A nanobody against the bacterial ATP synthase epsilon chain

Target, the epsilon chain (141 residues): MSKKITLDIVTQEKRLLTAEVQQITVDTVSGEITILPNHIPLVTRLKEGVLSYVTQSGEVEVVAVFGGFLELDEAGMCSVLADSAVRAEDIDLAKVERAKAEALAALEDKEREKEYALAEAALRQAAISLKASEKRNRHRT

Starting binder, a nanobody (113 residues): DVQLVESGGGLVQPGGSLRLSCAASESISSLGPMAWYRQGPGEQRELVAVIFSLGGTYYADSVKGRFTISRDNAKNMVYLLMSNLRPEDTAVYYCNRLLYEPWGQGTQVTVSS

Backbone model:
């Protein structure tokens, strides 16, 4: 009896997607992992990065994930609870570039030192969003 | 459809404790992660705690250290033990499968002196 993989991605506010998939590749705190059918059960923390999956038709889809948890159970249900997430196709690149520029400006200003932690977080999120968009575009060409 | 029924809410004084219960119409061992959410007056529904089928837990920062989520797969129950309750914890509490519709009726928790 073969197992199926069902990917279910939720944030604290919404269900981002549910899909049957051929494989999932995701950044965890212990490194990047790839989940295939019949993978053993696991629970892991996710770091900020990209999650990609291969659809049943063979297309690659990409999601920017900004931390959270992943559980794969014995039935092949892969549940992702993301702190925040966005599908690569929904990323507003102009908004991301503006957020990147503002974060960089804050980090270069000695009088805005109280804002540095927030600016560093914003810069990391922008970098992940750009990476997700670029990864999706490479697989779509 | 899986039906989830919340109970155990009530009126409690600040510093008090309550245990919420969630009864499932199907085996929760096959439902994946289970969660508690809450919605205060005029507020959006927020995630409070998650328990994964393999036993890991997650808590919102506002309740960490005060609330404990647990599951009993044999009884098809999910619990939320709430300790050291504060007026800010006043809300309708919902049990759910990570934002899966439909939502239940919830159970009201009111913390006031």
């Amino acid at each position: 009896m073969s197992k199926k993989i069902t990917l279910d991605i939720v944030t604290q506010e919404k269900r981002l997607l549910t899909a049957e998939v051929q494989q999932i590749t995701v950044d965890t705190v212990s490194g990047e992992i790839t989940i295939l059918p019949n993978h053993i059960p696991l629970v892991t923390r996710l770091k900020e990065g990209v999650l990609s999956y291969v659809t049943q038709s063979g297309e690659v889809e990409v999601v920017a994930v900004f931390g959270g948890f992943l559980e794969l159970d014995e039935a092949g249900m892969c549940s992702v609870l993301a702190d925040s997430a966005v599908r690569a196709e929904d990323i507003d690149l102009a908004k991301v570039e503006r957020a990147k520029a503002e974060a960089l400006a804050a980090l270069e200003d000695k009088e805005r030192e109280k804002e540095y932690a927030l600016a560093e977080a914003a810069l990391r999120q922008a970098a992940i969003s750009l990476k997700a968009s670029e990864k999706r575009n490479r697989h779509r060409t | 459809d899986v039906q989830l029924v919340e109970s155990g809410g009530g009126l409690v004084q600040p510093g008090g404790s309550l245990r919420l219960s969630c009864a499932a119409s199907e085996s929760i061992s096959s439902l994946g992660p289970m969660a508690w959410y809450r919605q205060g007056p005029g507020e959006q529904r927020e995630l409070v705690a998650v328990i994964f089928s393999l036993g890991g837990t997650y808590y919102a920062d506002s309740v960490k250290g005060r609330f404990t989520i647990s599951r009993d797969n044999a009884k098809n129950m999910v619990y939320l033990l709430m300790s050291n309750l504060r007026p800010e914890d006043t809300a309708v509490y919902y049990c759910n499968r990570l934002l899966y519709e439909p939502w239940g009726q919830g159970t009201q928790v009111t913390v006031s002196s």

The site spans the target's strand residues D8, V10, L42, V43, F69, E71, L72, D73, S79 and L81, and its loop residues T11 to R15, P41 and E74. At the start, the binder's CDR2 lies against the patch around F69, E71 and L81, while CDR3 runs alongside V10 and E13 to R15. Numbering is sequential along each chain and follows no antibody scheme.

All structures and outcomes here are model predictions, so experiments might show something different. Each trial makes a replacement in the binder and is compared with the current lead, initially the starting sequence.

Trial 1. Q: What does Y58P do in CDR2? A: It scores above the starting design and becomes the current lead. The tyrosine hydrogen-bonds to the target's Q12 and rests against F69 and L81, whereas proline keeps only the F69 contact. These losses do not explain the gain. Proline may help by stiffening the backbone while still offering F69 a nonpolar surface.

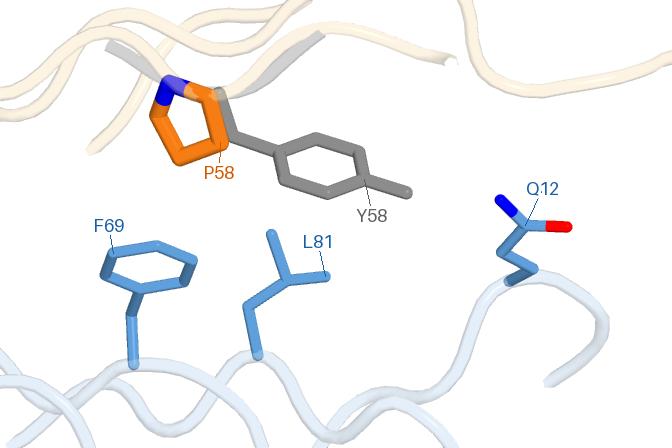
Y58P beside target residues Q12, F69 and L81, with the old side chain gray, the new one orange and the target's residues blue. These views use one predicted model apiece and draw its polar contacts as dashes; some don't hold up in repeat predictions, and the text doesn't count them.

Trial 2. Q: How does S53T, also in CDR2, fare? A: It scores about level with the current lead, so serine stays. Both residues hydrogen-bond to the target's E71 through backbone and side chain. Threonine preserves the hydroxyl, and its extra methyl group finds no new partner.

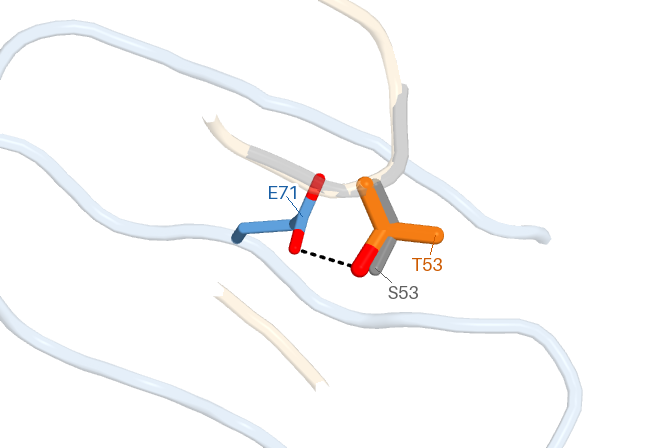
S53T beside the target's E71.

Trial 3. Q: What follows from R97G in CDR3? A: The variant is a far poorer predicted binder and is dropped. Arginine makes a backbone hydrogen bond to the target's R15, but with glycine no reliable binding pose emerges. Glycine could in principle make the same bond, so that contact alone is no explanation. Its flexibility may unsettle the loop.

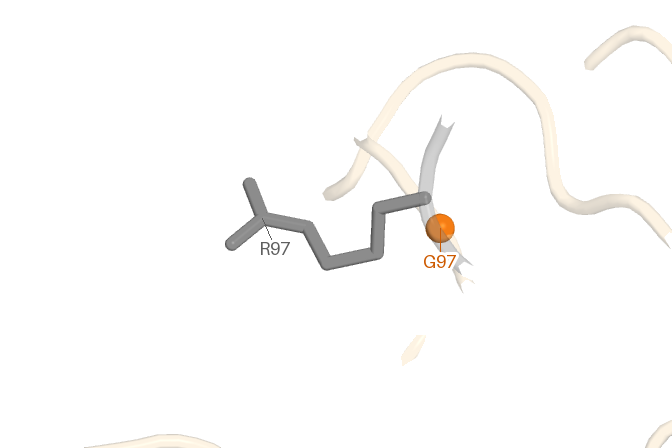
R97G laid onto the current lead's pose, with no target residue near enough to be drawn.

Trial 4. Q: What is the effect of L54Y in CDR2? A: It scores far below the current lead. Leucine nestles against the target's P41, L42, V43 and E71, and its backbone hydrogen-bonds to E71. The tyrosine variant cannot be placed on the target with confidence. A long, rigid ring with a polar tip is probably too much for this largely nonpolar nook, and leucine stays.

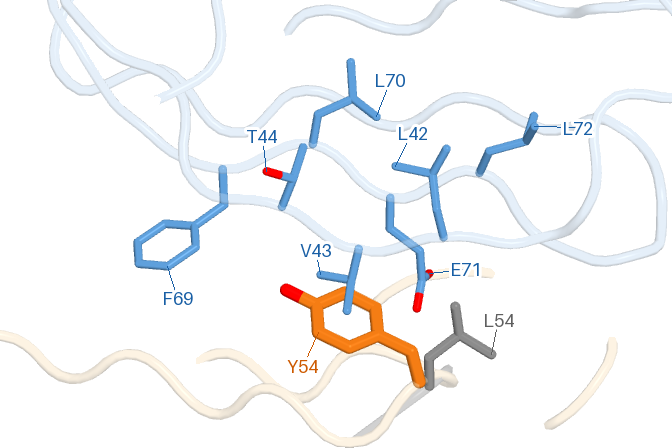
L54Y laid onto the current lead's pose, among target residues L42, V43, T44 and F69 to L72.

Trial 5. Q: How does F52I in CDR2 compare? A: It is a much poorer predicted binder and is set aside. Phenylalanine lies across the target's F69, E71 and L81, while the pose with isoleucine is uncertain. Isoleucine is hydrophobic too, which suggests that the reach and flat face of the ring matter here.

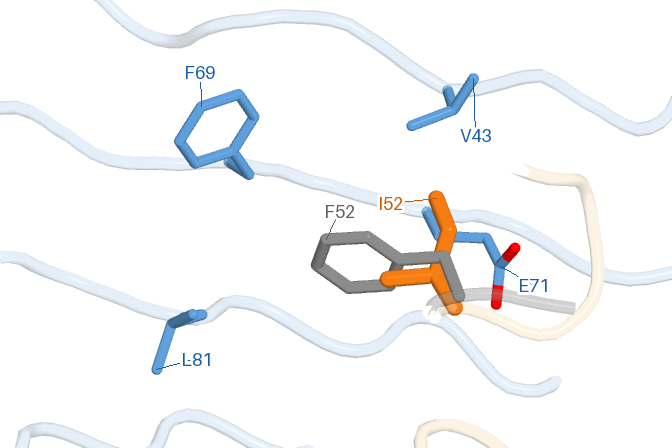
F52I laid onto the current lead's pose, near target residues V43, F69, E71 and L81.

Trial 6. Q: What happens with S53H? A: The design scores far below the current lead, which stands. Serine's hydrogen bonds to the target's E71 give way to a complex too uncertain to interpret. Histidine's stiff ring may fit awkwardly, and because it is mostly uncharged at neutral pH, it would offer the nearby acidic residues little in return.

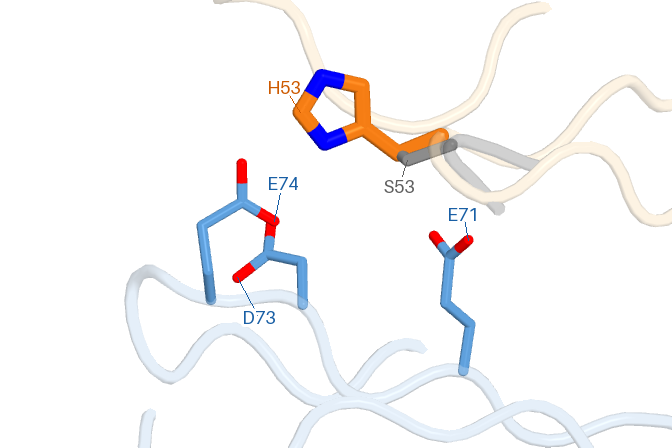
S53H near target residues E71, D73 and E74.

Trial 7. Q: What does S53K do at the same position? A: It gives a better predicted binder and takes over as the current lead, together with P58. Lysine gives up serine's side-chain hydrogen bond to the target's E71 but keeps the backbone one. It also lies against D73 and forms salt bridges with D73 and E74. A flexible chain with a positive tip seems able to reach acidic groups that serine and threonine leave unused.

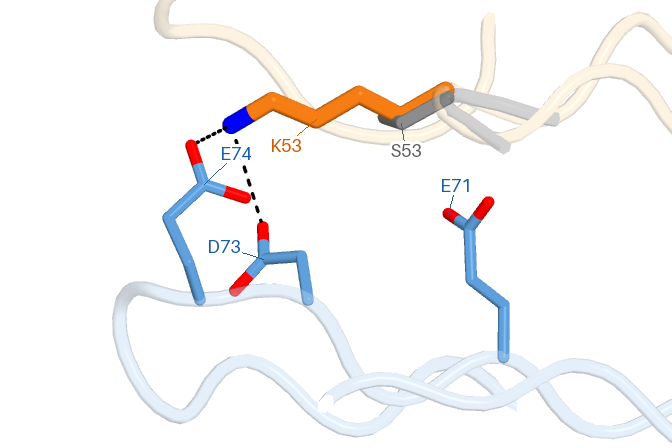
S53K with target residues E71, D73 and E74.

Trial 8. Q: What comes of F52N? A: It scores far below the current lead and is discarded. In the lead, phenylalanine contacts the target's F69 and E71, but the asparagine variant has no dependable pose. A small polar amide is likely a poor substitute for a broad ring against F69.

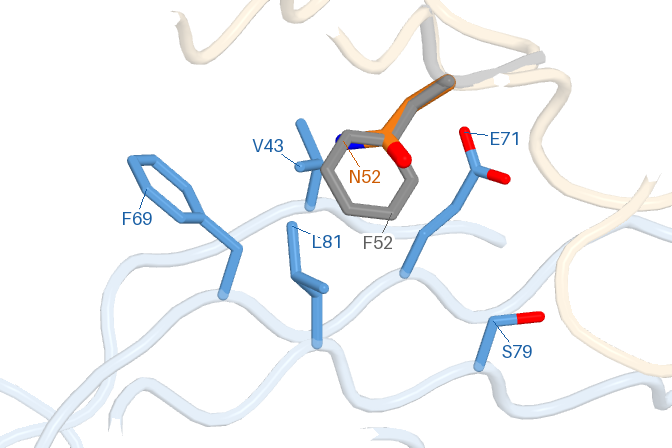
F52N laid onto the current lead's pose, near target residues V43, F69, E71, S79 and L81.

Trial 9. Q: How does L98K in CDR3 turn out? A: Predicted binding is far poorer, so leucine remains. It sits against the target's V10 and makes a backbone hydrogen bond to R15, whereas lysine leaves the binder's placement in doubt. The likely problem is a positive charge brought next to nonpolar V10 and close to the equally positive R15.

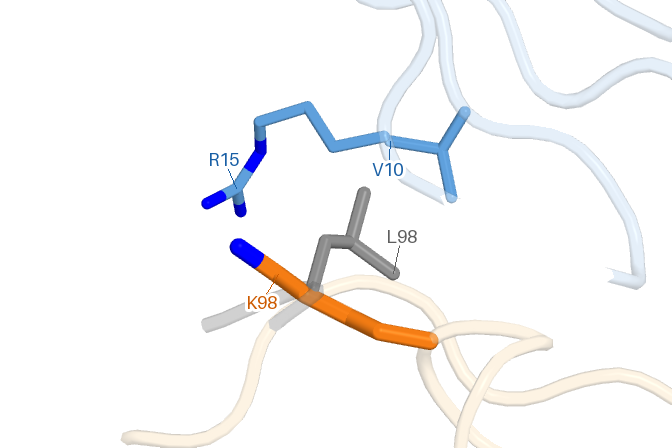
L98K near target residues V10 and R15.

Trial 10. Q: What does P33S change in CDR1? A: The variant scores well below the current lead, a large drop, and is not kept. Proline touches the target's S79, and with serine no trustworthy pose is found. So modest a contact hardly accounts for the drop. Proline's ring may also hold CDR1 in a shape that suits the site.

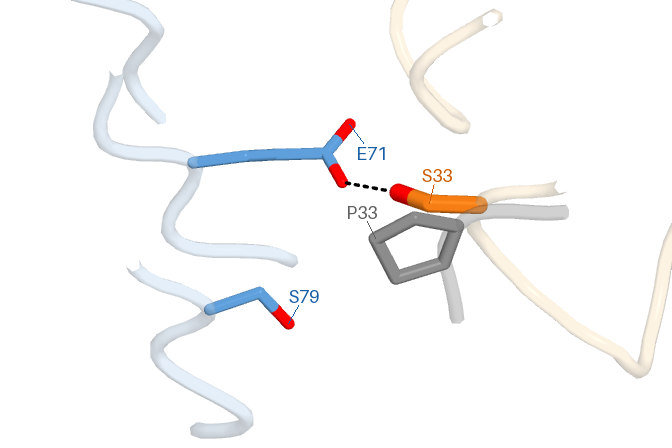
P33S near target residues E71 and S79.

Trial 11. Q: Where does F52L leave the design? A: It scores far below the current lead, and phenylalanine stays. The ring's contacts with the target's F69 and E71 are again replaced by an uncertain pose. Leucine branches differently from isoleucine yet fares similarly, strengthening the inference that hydrophobicity alone is insufficient here.

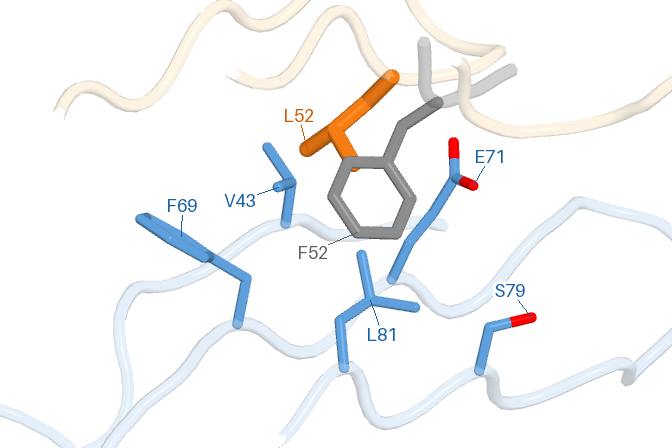
F52L near target residues V43, F69, E71, S79 and L81.

Trial 12. Q: What is the result of Y100R in CDR3? A: It scores above the current lead and is carried forward with K53 and P58. Tyrosine only leans on the target's R15. Arginine keeps that contact and adds a salt bridge to D8, although it also brings its positive charge near that of R15. The attraction to D8 apparently outweighs the repulsion. Unlike lysine at 98, which replaces a nonpolar contact with V10, this charge has an evident acidic partner.

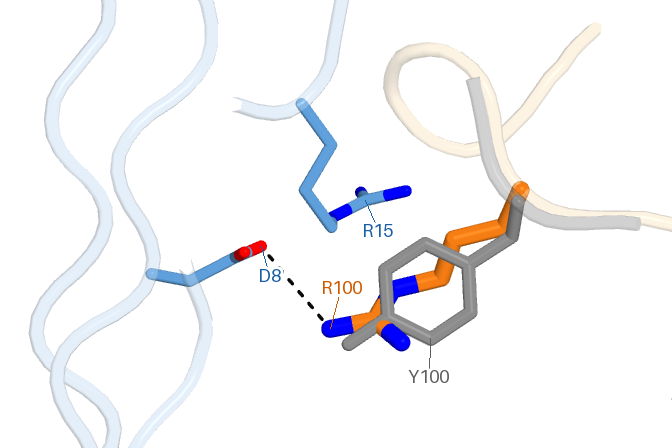
Y100R with target residues D8 and R15.

Trial 13. Q: How does F52T perform? A: It is a far poorer predicted binder, and the current lead is unchanged. Threonine still touches the target's F69 and E71 and adds a hydrogen bond to E71, but loses phenylalanine's contact with L81. Elsewhere, the binder's P33, L47 and L54 part from the target's S79, L81 and L42, respectively. The binder's L98 now meets L81, and its K64 comes near the like-charged R45 of the target. These shifts suggest that the ring seats the wider interface in a way that a new hydrogen bond cannot.

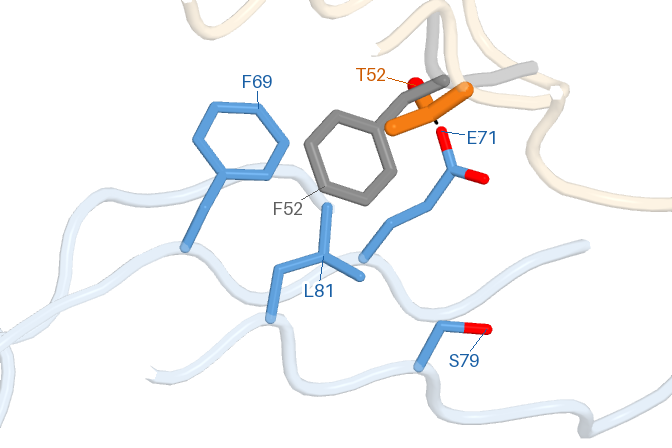
F52T with target residues F69, E71, S79 and L81.

Trial 14. Q: What happens with L54N? A: It scores far below the current lead and goes no further. Asparagine keeps the backbone hydrogen bond to the target's E71 and adds a side-chain one. However, leucine's packing against P41, L42, V43 and E71 disappears. Filling this nook with nonpolar surface appears to be worth much more than the added polar bond.

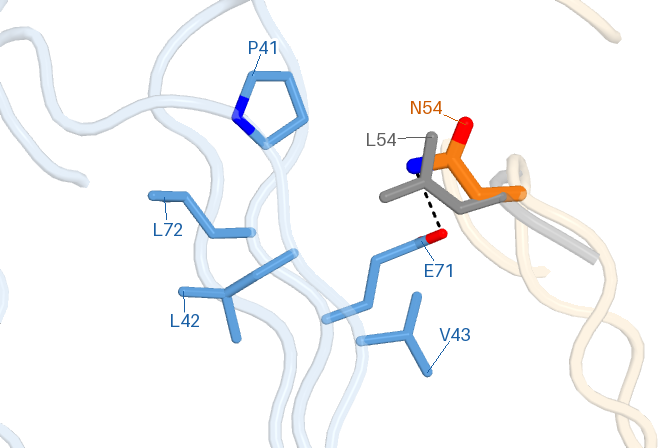
L54N near target residues P41, L42, V43, E71 and L72.

Trial 15. Q: And what about L54I? A: It scores about the same as the current lead, so leucine is retained. Isoleucine reproduces the contacts with the target's P41, L42, V43 and E71, including the backbone hydrogen bond. Taken with tyrosine and asparagine, this points to a need for a medium-sized aliphatic side chain, with some freedom in its branching.

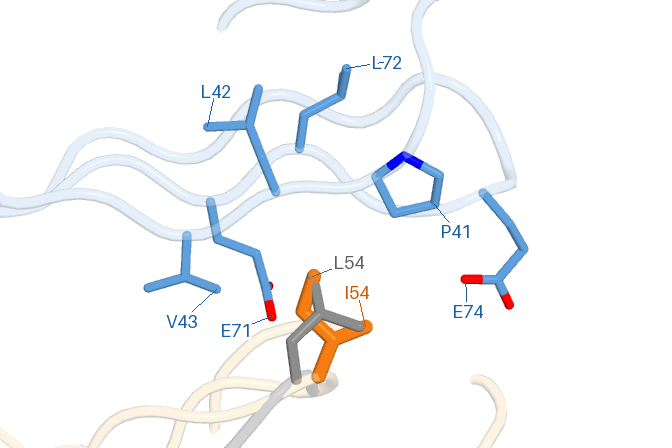
L54I among target residues P41, L42, V43, E71, L72 and E74.

Trial 16. Q: What does L99P do in CDR3? A: It makes a much poorer predicted binder and is not adopted. In the current lead, leucine contacts the target's V10, E13 and K14 and forms a backbone hydrogen bond to R15. Proline still touches V10 and K14 but loses E13 and the bond to R15. It has no backbone NH to donate and restricts the chain's shape, either of which could disrupt this pairing.

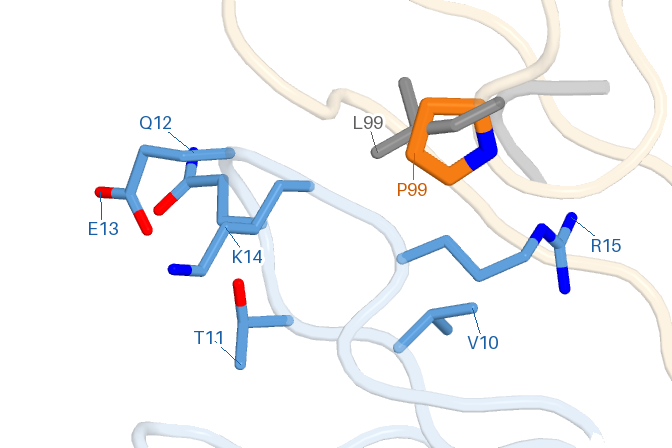
L99P alongside target residues V10 to R15.

The best design overall is the lead from trial 12, carrying S53K + Y58P + Y100R. It is a far better predicted binder than the start, and its interface is modelled with confidence.

Final sequence: DVQLVESGGGLVQPGGSLRLSCAASESISSLGPMAWYRQGPGEQRELVAVIFKLGGTPYADSVKGRFTISRDNAKNMVYLLMSNLRPEDTAVYYCNRLLREPWGQGTQVTVSS

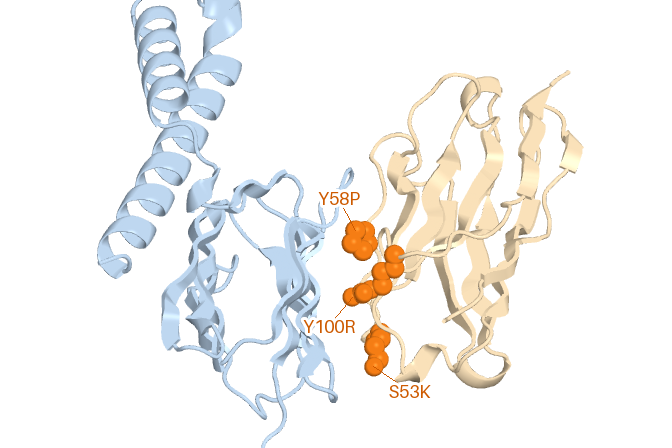
The whole final complex, with the target pale blue, the binder pale orange and the side chains that differ from the start as orange spheres.

What does this target want from a binder? The predictions favor a nonpolar core built on CDR2: phenylalanine at 52 over the target's F69, E71 and L81, and leucine or isoleucine at 54 against P41, L42 and V43. The backbone at 53 and 54 hydrogen-bonds to E71. Proline is favored over tyrosine at 58, where it meets F69 and L81 in the final model, and over serine at 33, beside S79. The binder's L47 and V50 also cover L81, though neither is varied.

In CDR3, the predictions favor keeping L98 and L99 against the target's V10, with their backbones bonded to R15. They also favor keeping R97, although it makes no direct contact in the final model. Long, positive side chains help where acidic partners are within reach: lysine at 53 for D73 and E74, and arginine at 100 for D8.

They argue against smaller, nonaromatic residues at 52, histidine at 53, a bulky ring or polar amide at 54, glycine at 97, lysine at 98 and proline at 99. At both 52 and 54, a new hydrogen bond is predicted to be a poor trade for lost packing.